User: The target, a DUF4878 domain-containing protein from an unclassified Campylobacter, ends in a phenylalanine that lies right in the site a nanobody is modelled against.

The target sequence: MKKLLSFATLAIMFVACGSDTPDVVVKKCYNAFFEGDAKQFAKCFYFQSEDERREYTKRLTEDLSYIKTKIVEKGGIKSIETNILDISESKAKVSSVITHNNGRTENHKMNLTKINNTWYMDEKF

The starting nanobody: QVQLVETGGGLVQPGGSLRLSCTASGFTFSSLLLTWYRQAPGKQRELVAVITTFISSINYTDSVRGRFTISRDNTKNMVYLQMNSLKPEDTAVYYCNVGSSDSWGQGTQVTVSS

Structure prediction before any mutation:
């Protein structure tokens, strides 16, 4: 309810089929990361070409495999809460609170840019 | 090709502190993780600390936990390793790395000796 209310004047009026809002994009990106889904995580970023996306996805696959074998978080993720802090026609800022199953929390802020009616995270990782 | 430069090593007495820095230069490199390794004479390179770039997930090898702190500054393409309460067994050449890359810098020598 709170997320919908903070979002209501900008998002509820219009939901295009297949077009996610910035906070939904960020949540999907965290889910893809924790699930180790390199293909879905790569969709969080804008690429000039499919060749660039393919190369990035290959590197992501290696990195996610390494993270799972060397940086294991016990119990996984309990919840991901995202909120839009600021939004314009082409730019957005989203805050995130990630709660781990062991009770730890982290807070992050992400900048996004809308390109061809799709929101992408500004910084590639 | 990513070029890695480690700095900040030196000679220090037991109980002392050092701060290592790692600069990635050349082509901008995207990676989900940044790491510090070390290699003592006659030993294989071992993981010391790791931080992910998407979340604040940090892990340390047991022998340095509580004494070393990894951090990063994405705006400067910098990775740091703050080493406190140094012990003789921390003596090694320290290397940073990005992702699972096989590219290595020259490293920086840390020597902990009375």
């Amino acid at each position: 309810m709170k997320k919908l209310l903070s979002f209501a004047t900008l998002a509820i009026m219009f939901v295009a089929c297949g077009s996610d809002t910035p906070d939904v994009v960020v949540k999907k990106c965290y889910n893809a990361f924790f699930e180790g889904d390199a293909k879905q995580f790569a969709k969080c970023f804008y690429f000039q070409s499919e060749d660039e996306r393919r190369e990035y996805t290959k590197r992501l696959t290696e990195d996610l495999s390494y993270i799972k074998t060397k940086i294991v978080e016990k119990g996984g993720i309990k919840s991901i809460e995202t909120n839009i802090l600021d939004i314009s026609e082409s730019k957005a800022k989203v805050s995130s609170v990630i709660t781990h199953n062991n009770g730890r929390t982290e807070n992050h802020k992400m900048n996004l840019t809308k390109i061809n009616n799709t929101w992408y995270m500004d910084e590639k990782f | 090709q990513v070029q890695l430069v480690e700095t900040g090593g030196g000679l220090v007495q037991p109980g002392g502190s050092l701060r290592l820095s790692c600069t990635a230069s050349g082509f901008t490199f995207s990676s989900l993780l940044l790491t510090w390794y070390r290699q003592a004479p006659g030993k294989q390179r071992e993981l010391v600390a790791v931080i992910t770039t998407f979340i604040s997930s940090i892990n340390y090898t047991d022998s340095v936990r509580g004494r070393f702190t990894i951090s990063r500054d994405n705006t400067k393409n910098m990775v740091y390793l703050q080493m406190n309460s140094l012990k003789p067994e921390d003596t090694a050449v320290y290397y940073c790395n990005v992702g699972s890359s096989d590219s290595w810098g020259q490293g920086t020598q840390v020597t902990v000796s009375s």

What surrounds that phenylalanine?

Model: The target's F125 adjoins helices carrying the aromatic Y30, F33, F34 and F41, the aliphatic L60, L64, I67 and I71, and the acidic E62 and D63. Its strands add I98, E106, H108 and M110. Numbering is sequential along each chain, not by an antibody scheme. Every structure and effect on binding here is computed, a plausible estimate rather than a measurement.

User: What does S57→N do in the nanobody's CDR2?

Model: The serine only grazes the target's I71 and E106. The substitution is predicted to impair binding, so the starting design remains the current lead. Asparagine rests against I71, while the binder's L32 and F54 lose the target's F41 and M110, respectively. The larger side chain may unsettle its neighbors.

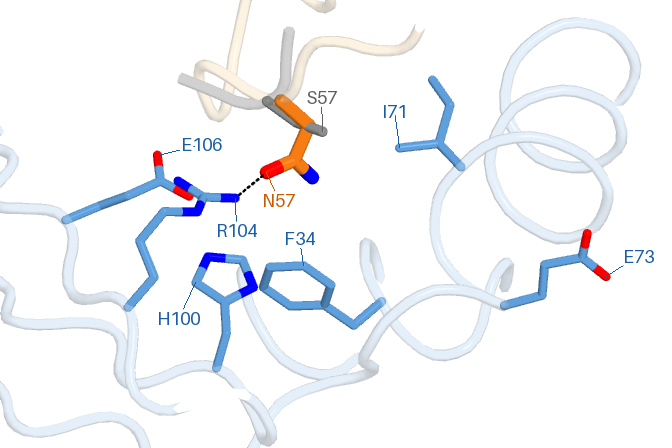
S57→N near the target's I71 and E106, with the old side chain gray, the new one orange and target residues blue. Here and below, any dashes link polar atoms that lie close in one sampled model; the description keeps to bonds found in a majority of the models.

User: And L32→F, in CDR1?

Model: This leucine nestles among the target's F33, F41, L60, D63, L64, I67 and F125. Predicted affinity falls. Phenylalanine reaches Y56 but gives up L64 and I67, suggesting that a flat ring fits this hollow less well.

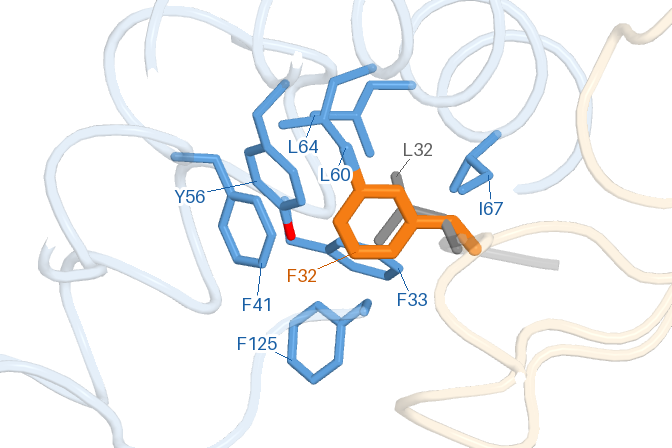
L32→F among the target's F33, L60, L64 and F125.

User: What about L32→V?

Model: It shortens the side chain in the same hollow, and is predicted to be deleterious. Valine has no reliable modelled placement, so any reason is tentative, but it may lack leucine's reach.

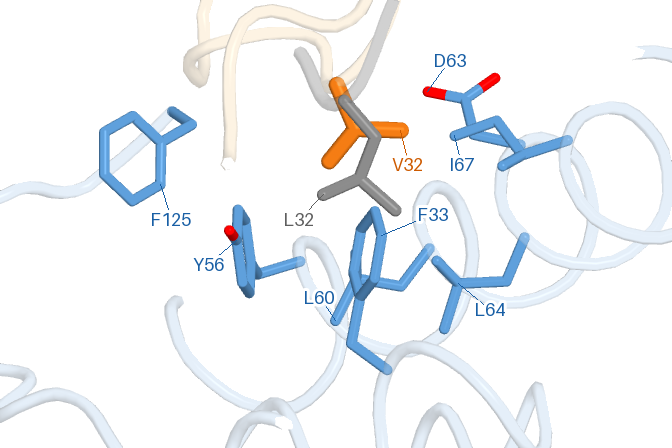
L32→V with the target's L60, L64 and I67.

User: How does I55→V fare in CDR2?

Model: The isoleucine lies against the target's Y30, F33 and F34. The change is predicted to be neutral and is not kept. Valine retains those partners and adds I98, so this patch seems to tolerate a smaller aliphatic residue.

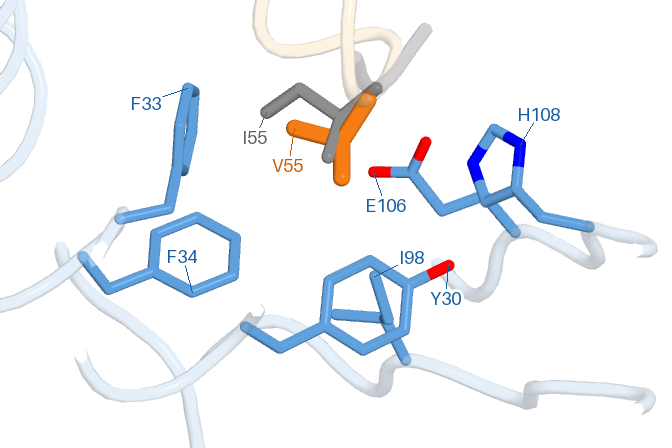
I55→V beside the target's Y30, F33, F34 and I98.

User: What happens with S100→T in CDR3?

Model: The serine scarcely meets the target's E62 and D63. Here the substitution is expected to help, and the mutant becomes the current lead. Threonine hydrogen-bonds to both acidic residues and packs against E62 and Y66. Its methyl group may hold the hydroxyl in a useful orientation.

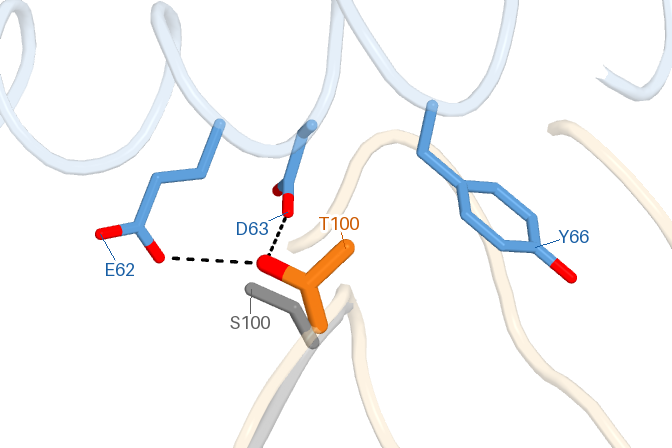
S100→T with the target's E62, D63 and Y66.

User: What about I55→L + S56→Q + T100→K?

Model: In the current lead, I55 touches the target's F33 and F34, S56 brushes E106 and H108, and T100 bonds to E62 and D63. Predicted affinity rises, and all three are carried forward. L55 extends to the target's Y30, I98 and H108, Q56 makes backbone hydrogen bonds with R104 and E106, and K100 forms a salt bridge with E62. Fuller packing and complementary charge could both contribute, but no single substitution can be credited.

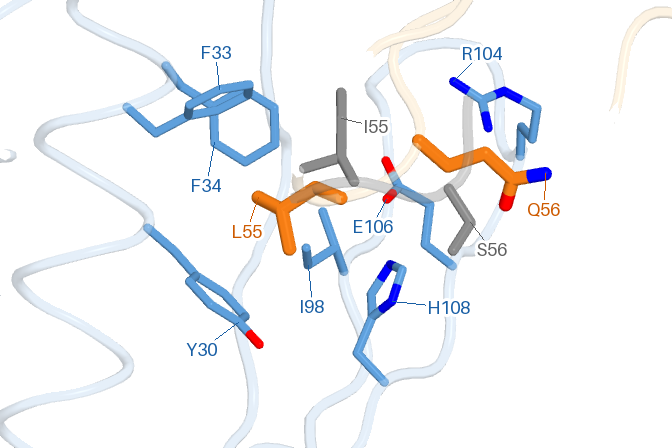
I55→L + S56→Q near the target's F34, I98, R104 and E106.

User: And F54→Y, in CDR2?

Model: The ring sits among the target's Y30, F33, F41, M121 and F125. Adding a hydroxyl is predicted to impair binding severely. Tyrosine hydrogen-bonds to Y30 and the K109 backbone but leaves F33, F41 and M121. The new bonds probably cannot repay the cost of putting a polar group into a greasy pocket.

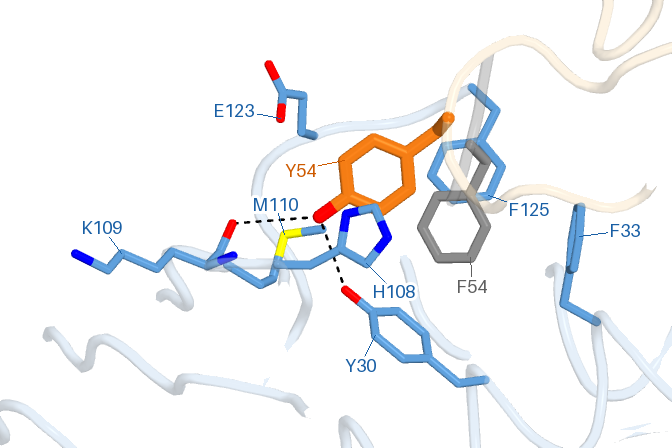
F54→Y with the target's Y30, H108, K109 and F125.

User: What does S30→G do in CDR1?

Model: The serine makes only glancing contact with the target's R59, L60 and F125. Removing its side chain is predicted to be beneficial, giving a new current lead. G30 forms a backbone-to-backbone hydrogen bond with F125, and the binder's F29 now packs on the target's Y56 and K124 and makes a backbone hydrogen bond with R59. Glycine's flexibility plausibly lets the loop settle closer.

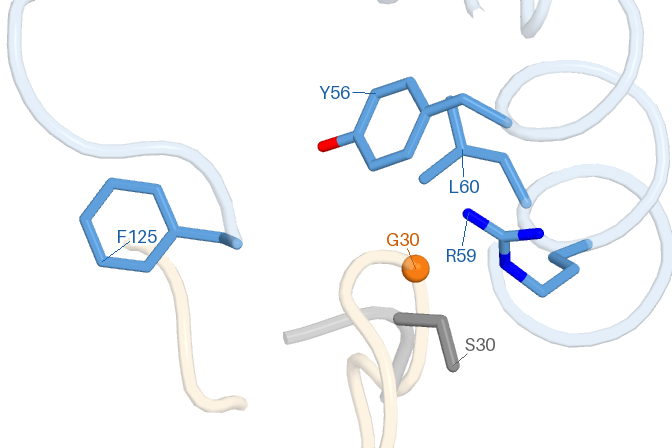
S30→G near the target's Y56, R59 and F125.

User: How about L32→K + T53→V + F54→L?

Model: L32 occupies its hollow by the target's L60, L64 and I67, T53 skims F125, and F54 fills the aromatic pocket. Predicted affinity falls steeply. None of the new residues can be placed with confidence. A charge in the hydrophobic hollow and the loss of the ring are plausible causes, though their effects cannot be separated.

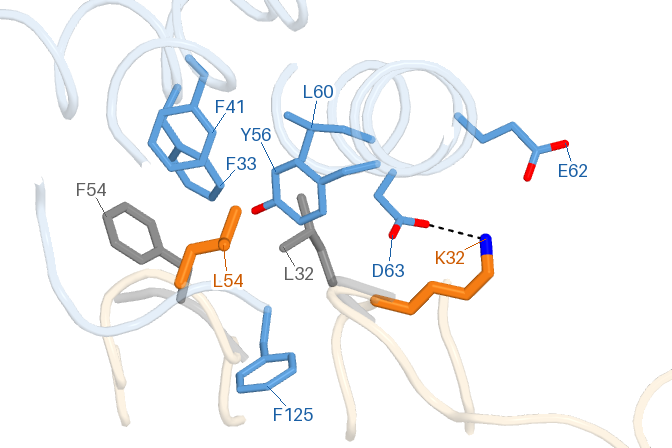
L32→K + F54→L with the target's F33, F41, L60 and F125.

User: And T52→W in CDR2?

Model: The threonine touches the target's F33 and I67. This mutant is expected to hurt binding. Tryptophan lies against Y66 and I67, the nanobody shifts, and its L32 loses the target's F125 and the backbone bond with D63. The indole is probably too bulky for the original arrangement.

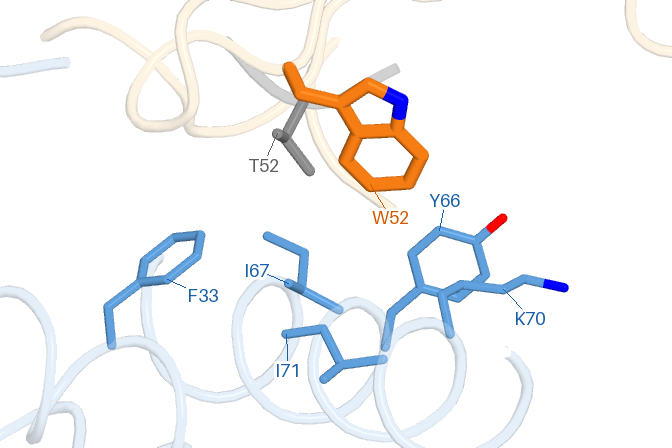
T52→W beside the target's F33, Y66 and I67.

User: What about L33→I in CDR1?

Model: The leucine rests on the target's D63, Y66 and I67. The swap is predicted to be deleterious. Isoleucine keeps the same partners, so its own contacts do not explain the result, although the binder's F29 loses its bond with the target's R59.

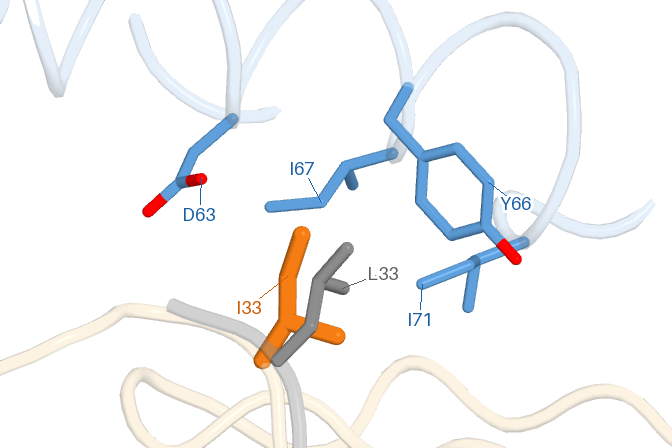
L33→I against the target's D63, Y66 and I67.

User: What comes of T28→G + F54→Y + N59→E?

Model: T28 grazes the target's R59, F54 is in its pocket, and N59 hydrogen-bonds to the K70 backbone. Together they are predicted to impair binding greatly. G28 remains peripheral, E59 forms a salt bridge with the target's K74, and Y54 keeps most pocket partners but loses M121. Tyrosine is the natural suspect, given its large predicted cost alone, but the others may contribute.

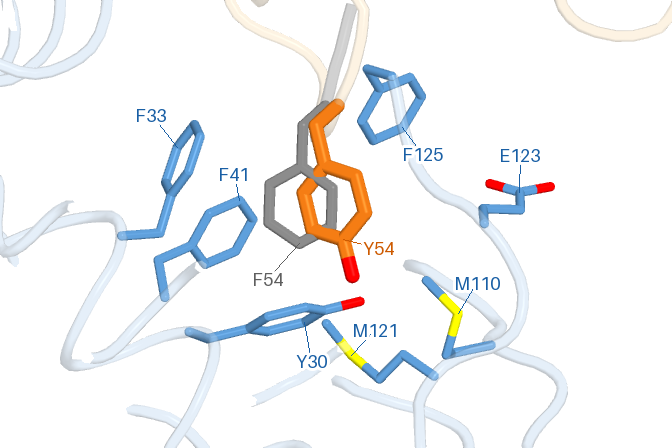
F54→Y among the target's Y30, F33, F41 and M121.

User: And G30→S + L55→V + K100→G?

Model: G30 bonds to the target's F125, L55 spans Y30, F33, F34, I98 and H108, and K100 pairs with E62. There is a large fall in predicted affinity. S30 packs on the target's Y56 and F125 without the backbone bond, V55 misses H108, and G100 has no lasting partner. Losing polar links in both CDR1 and CDR3 may be what costs most.

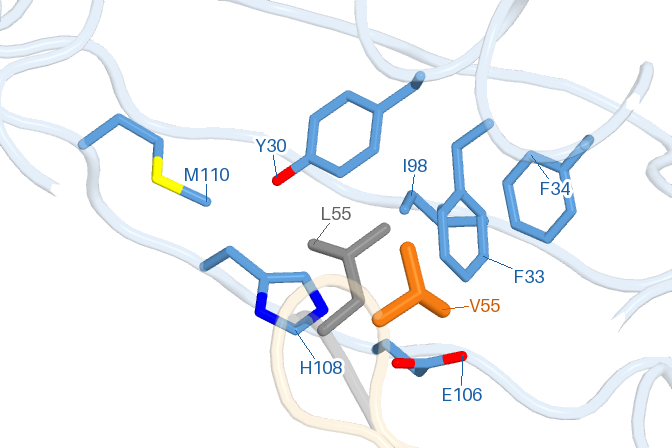
L55→V with the target's F34, I98 and H108.

User: What about G30→Q + T53→I + L55→F?

Model: G30 and L55 start with those same contacts, and T53 hardly reaches the target's F125. The combination is expected to hurt badly. The nanobody moves, Q30 loses the backbone bond, I53 finds no stable contact, and F55 keeps only the target's H108. Added bulk may prevent the loops from seating, though the blame cannot be assigned.

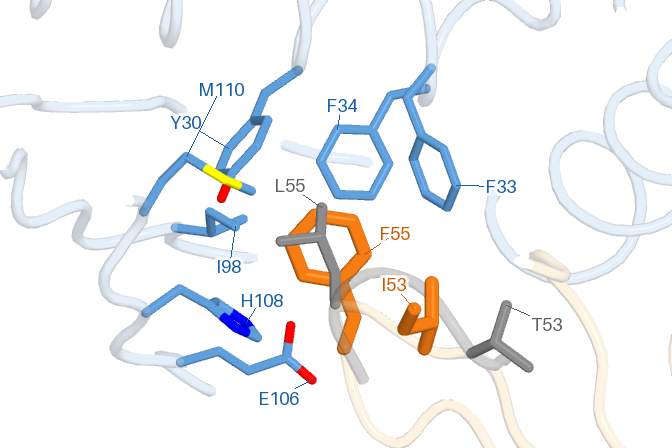
T53→I + L55→F near the target's F33, F34 and H108.

User: And L55→Y by itself?

Model: It replaces the leucine lying between the target's aromatic helix and strands. It is predicted to be strongly deleterious. Tyrosine hydrogen-bonds to the target's H100 and E106 but leaves Y30. The nanobody shifts, breaking the bonds from its Q56 to E106 and its N59 to K70. The long ring seems to be accommodated at its neighbors' expense.

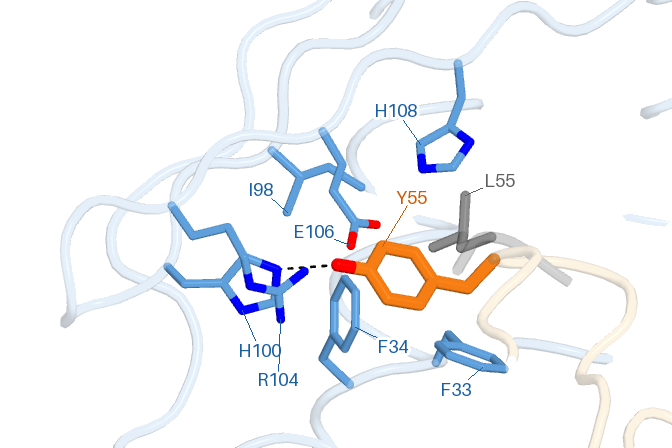
L55→Y with the target's F34, H100, E106 and H108.

User: How does G30→S + S57→D + K100→S fare?

Model: G30 and K100 hold the target's F125 and E62, while S57 lightly touches F33, F34, I71 and V72. Predicted affinity falls sharply. S30 merely packs on F125, D57 meets I71, and S100 replaces the salt bridge with a hydrogen bond. A carboxylate beside hydrophobic residues may compound the weakening of those two links.

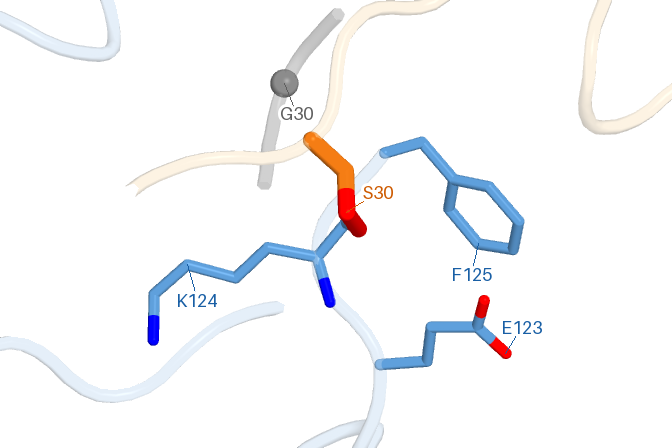
G30→S near the target's K124 and F125, with the old binder laid onto the new pose.

User: What about L33→F + T53→V + S57→A?

Model: L33 lies on the target's D63, Y66 and I67, while T53 and S57 are only marginally involved. This set is predicted to impair binding substantially. F33 of the binder keeps the leucine's partners, V53 has no persistent contact, and A57 stays marginal. The binder's F29 loses the target's R59 and K124, but the contacts do not clearly account for so large an effect.

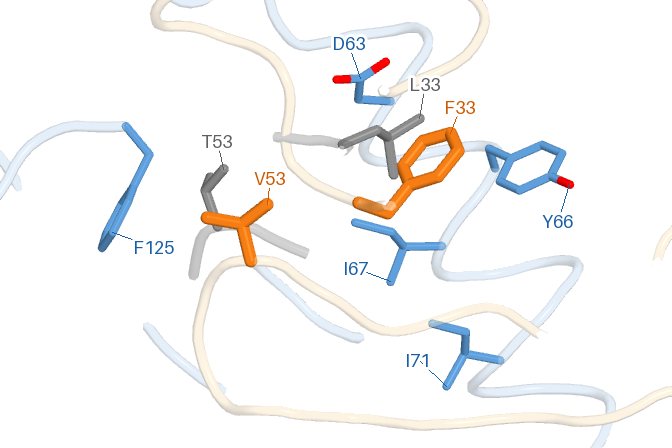
L33→F + T53→V with the target's D63, Y66, I67 and F125.

User: And I58→T in CDR2?

Model: The isoleucine just brushes the target's I71. The substitution is expected to hurt considerably. Threonine stays at the fringe, near I71 and R104, yet the binder's L55 loses I98 and its Q56 loses the backbone bond with E106. I58 may therefore support the shape of the loop.

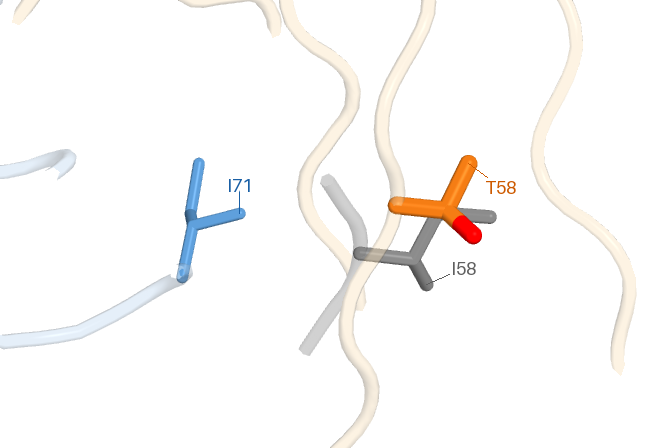
I58→T beside the target's I71.

User: What does S31→Y + F54→V + L55→H do?

Model: S31 grazes the target's D63 and F125, while F54 and L55 cover the aromatic patch. The mutant is predicted to be highly deleterious. Y31 gains packing on the target's R59 and a backbone bond with F125, and H55 bonds to E106. However, V54 loses both methionines, M110 and M121, and H55 loses the target's Y30 and I98. The polar gains probably fail to offset the lost hydrophobic packing.

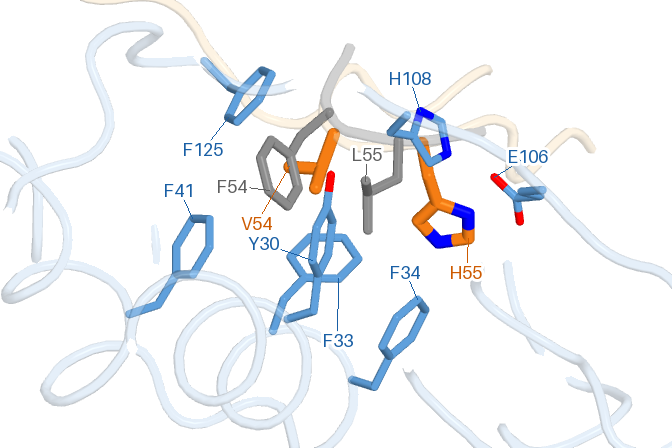
F54→V + L55→H among the target's Y30, F33, F34 and E106.

User: Which design comes out best overall?

Model: The one carrying S30→G + I55→L + S56→Q + S100→K. Its predicted binding is far better than that of the starting nanobody, and its interface is modelled with confidence.

Its sequence: QVQLVETGGGLVQPGGSLRLSCTASGFTFGSLLLTWYRQAPGKQRELVAVITTFLQSINYTDSVRGRFTISRDNTKNMVYLQMNSLKPEDTAVYYCNVGKSDSWGQGTQVTVSS

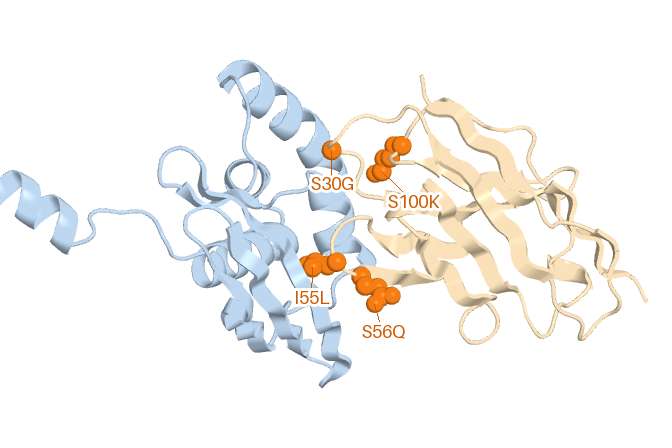
The final complex, with the target pale blue, the binder pale orange and the side chains that differ from the start as orange spheres.

User: So what does this target want from a binder?

Model: The predictions favor a closely fitted hydrophobic center. That means phenylalanine at binder position 54 for the pocket around the target's Y30, F33, F41 and F125, and leucine at 32 for the hollow by L60, L64 and I67. Leucine also suits position 33, and position 55 takes a medium-sized aliphatic residue.

Around that center, they favor glycine at binder position 30, allowing a backbone bond to the target's F125, and a hydrogen-bond donor or positive charge at 100, facing E62. The binder's Q56 and N59 add polar links, with their individual worth unresolved, and T52, S57 and I58 are best retained.

They disfavor a hydroxyl on the ring at binder position 54, bulky rings at 52 or 55, a shorter or aromatic residue at 32, and new hydrogen bonds gained by sacrificing hydrophobic fit.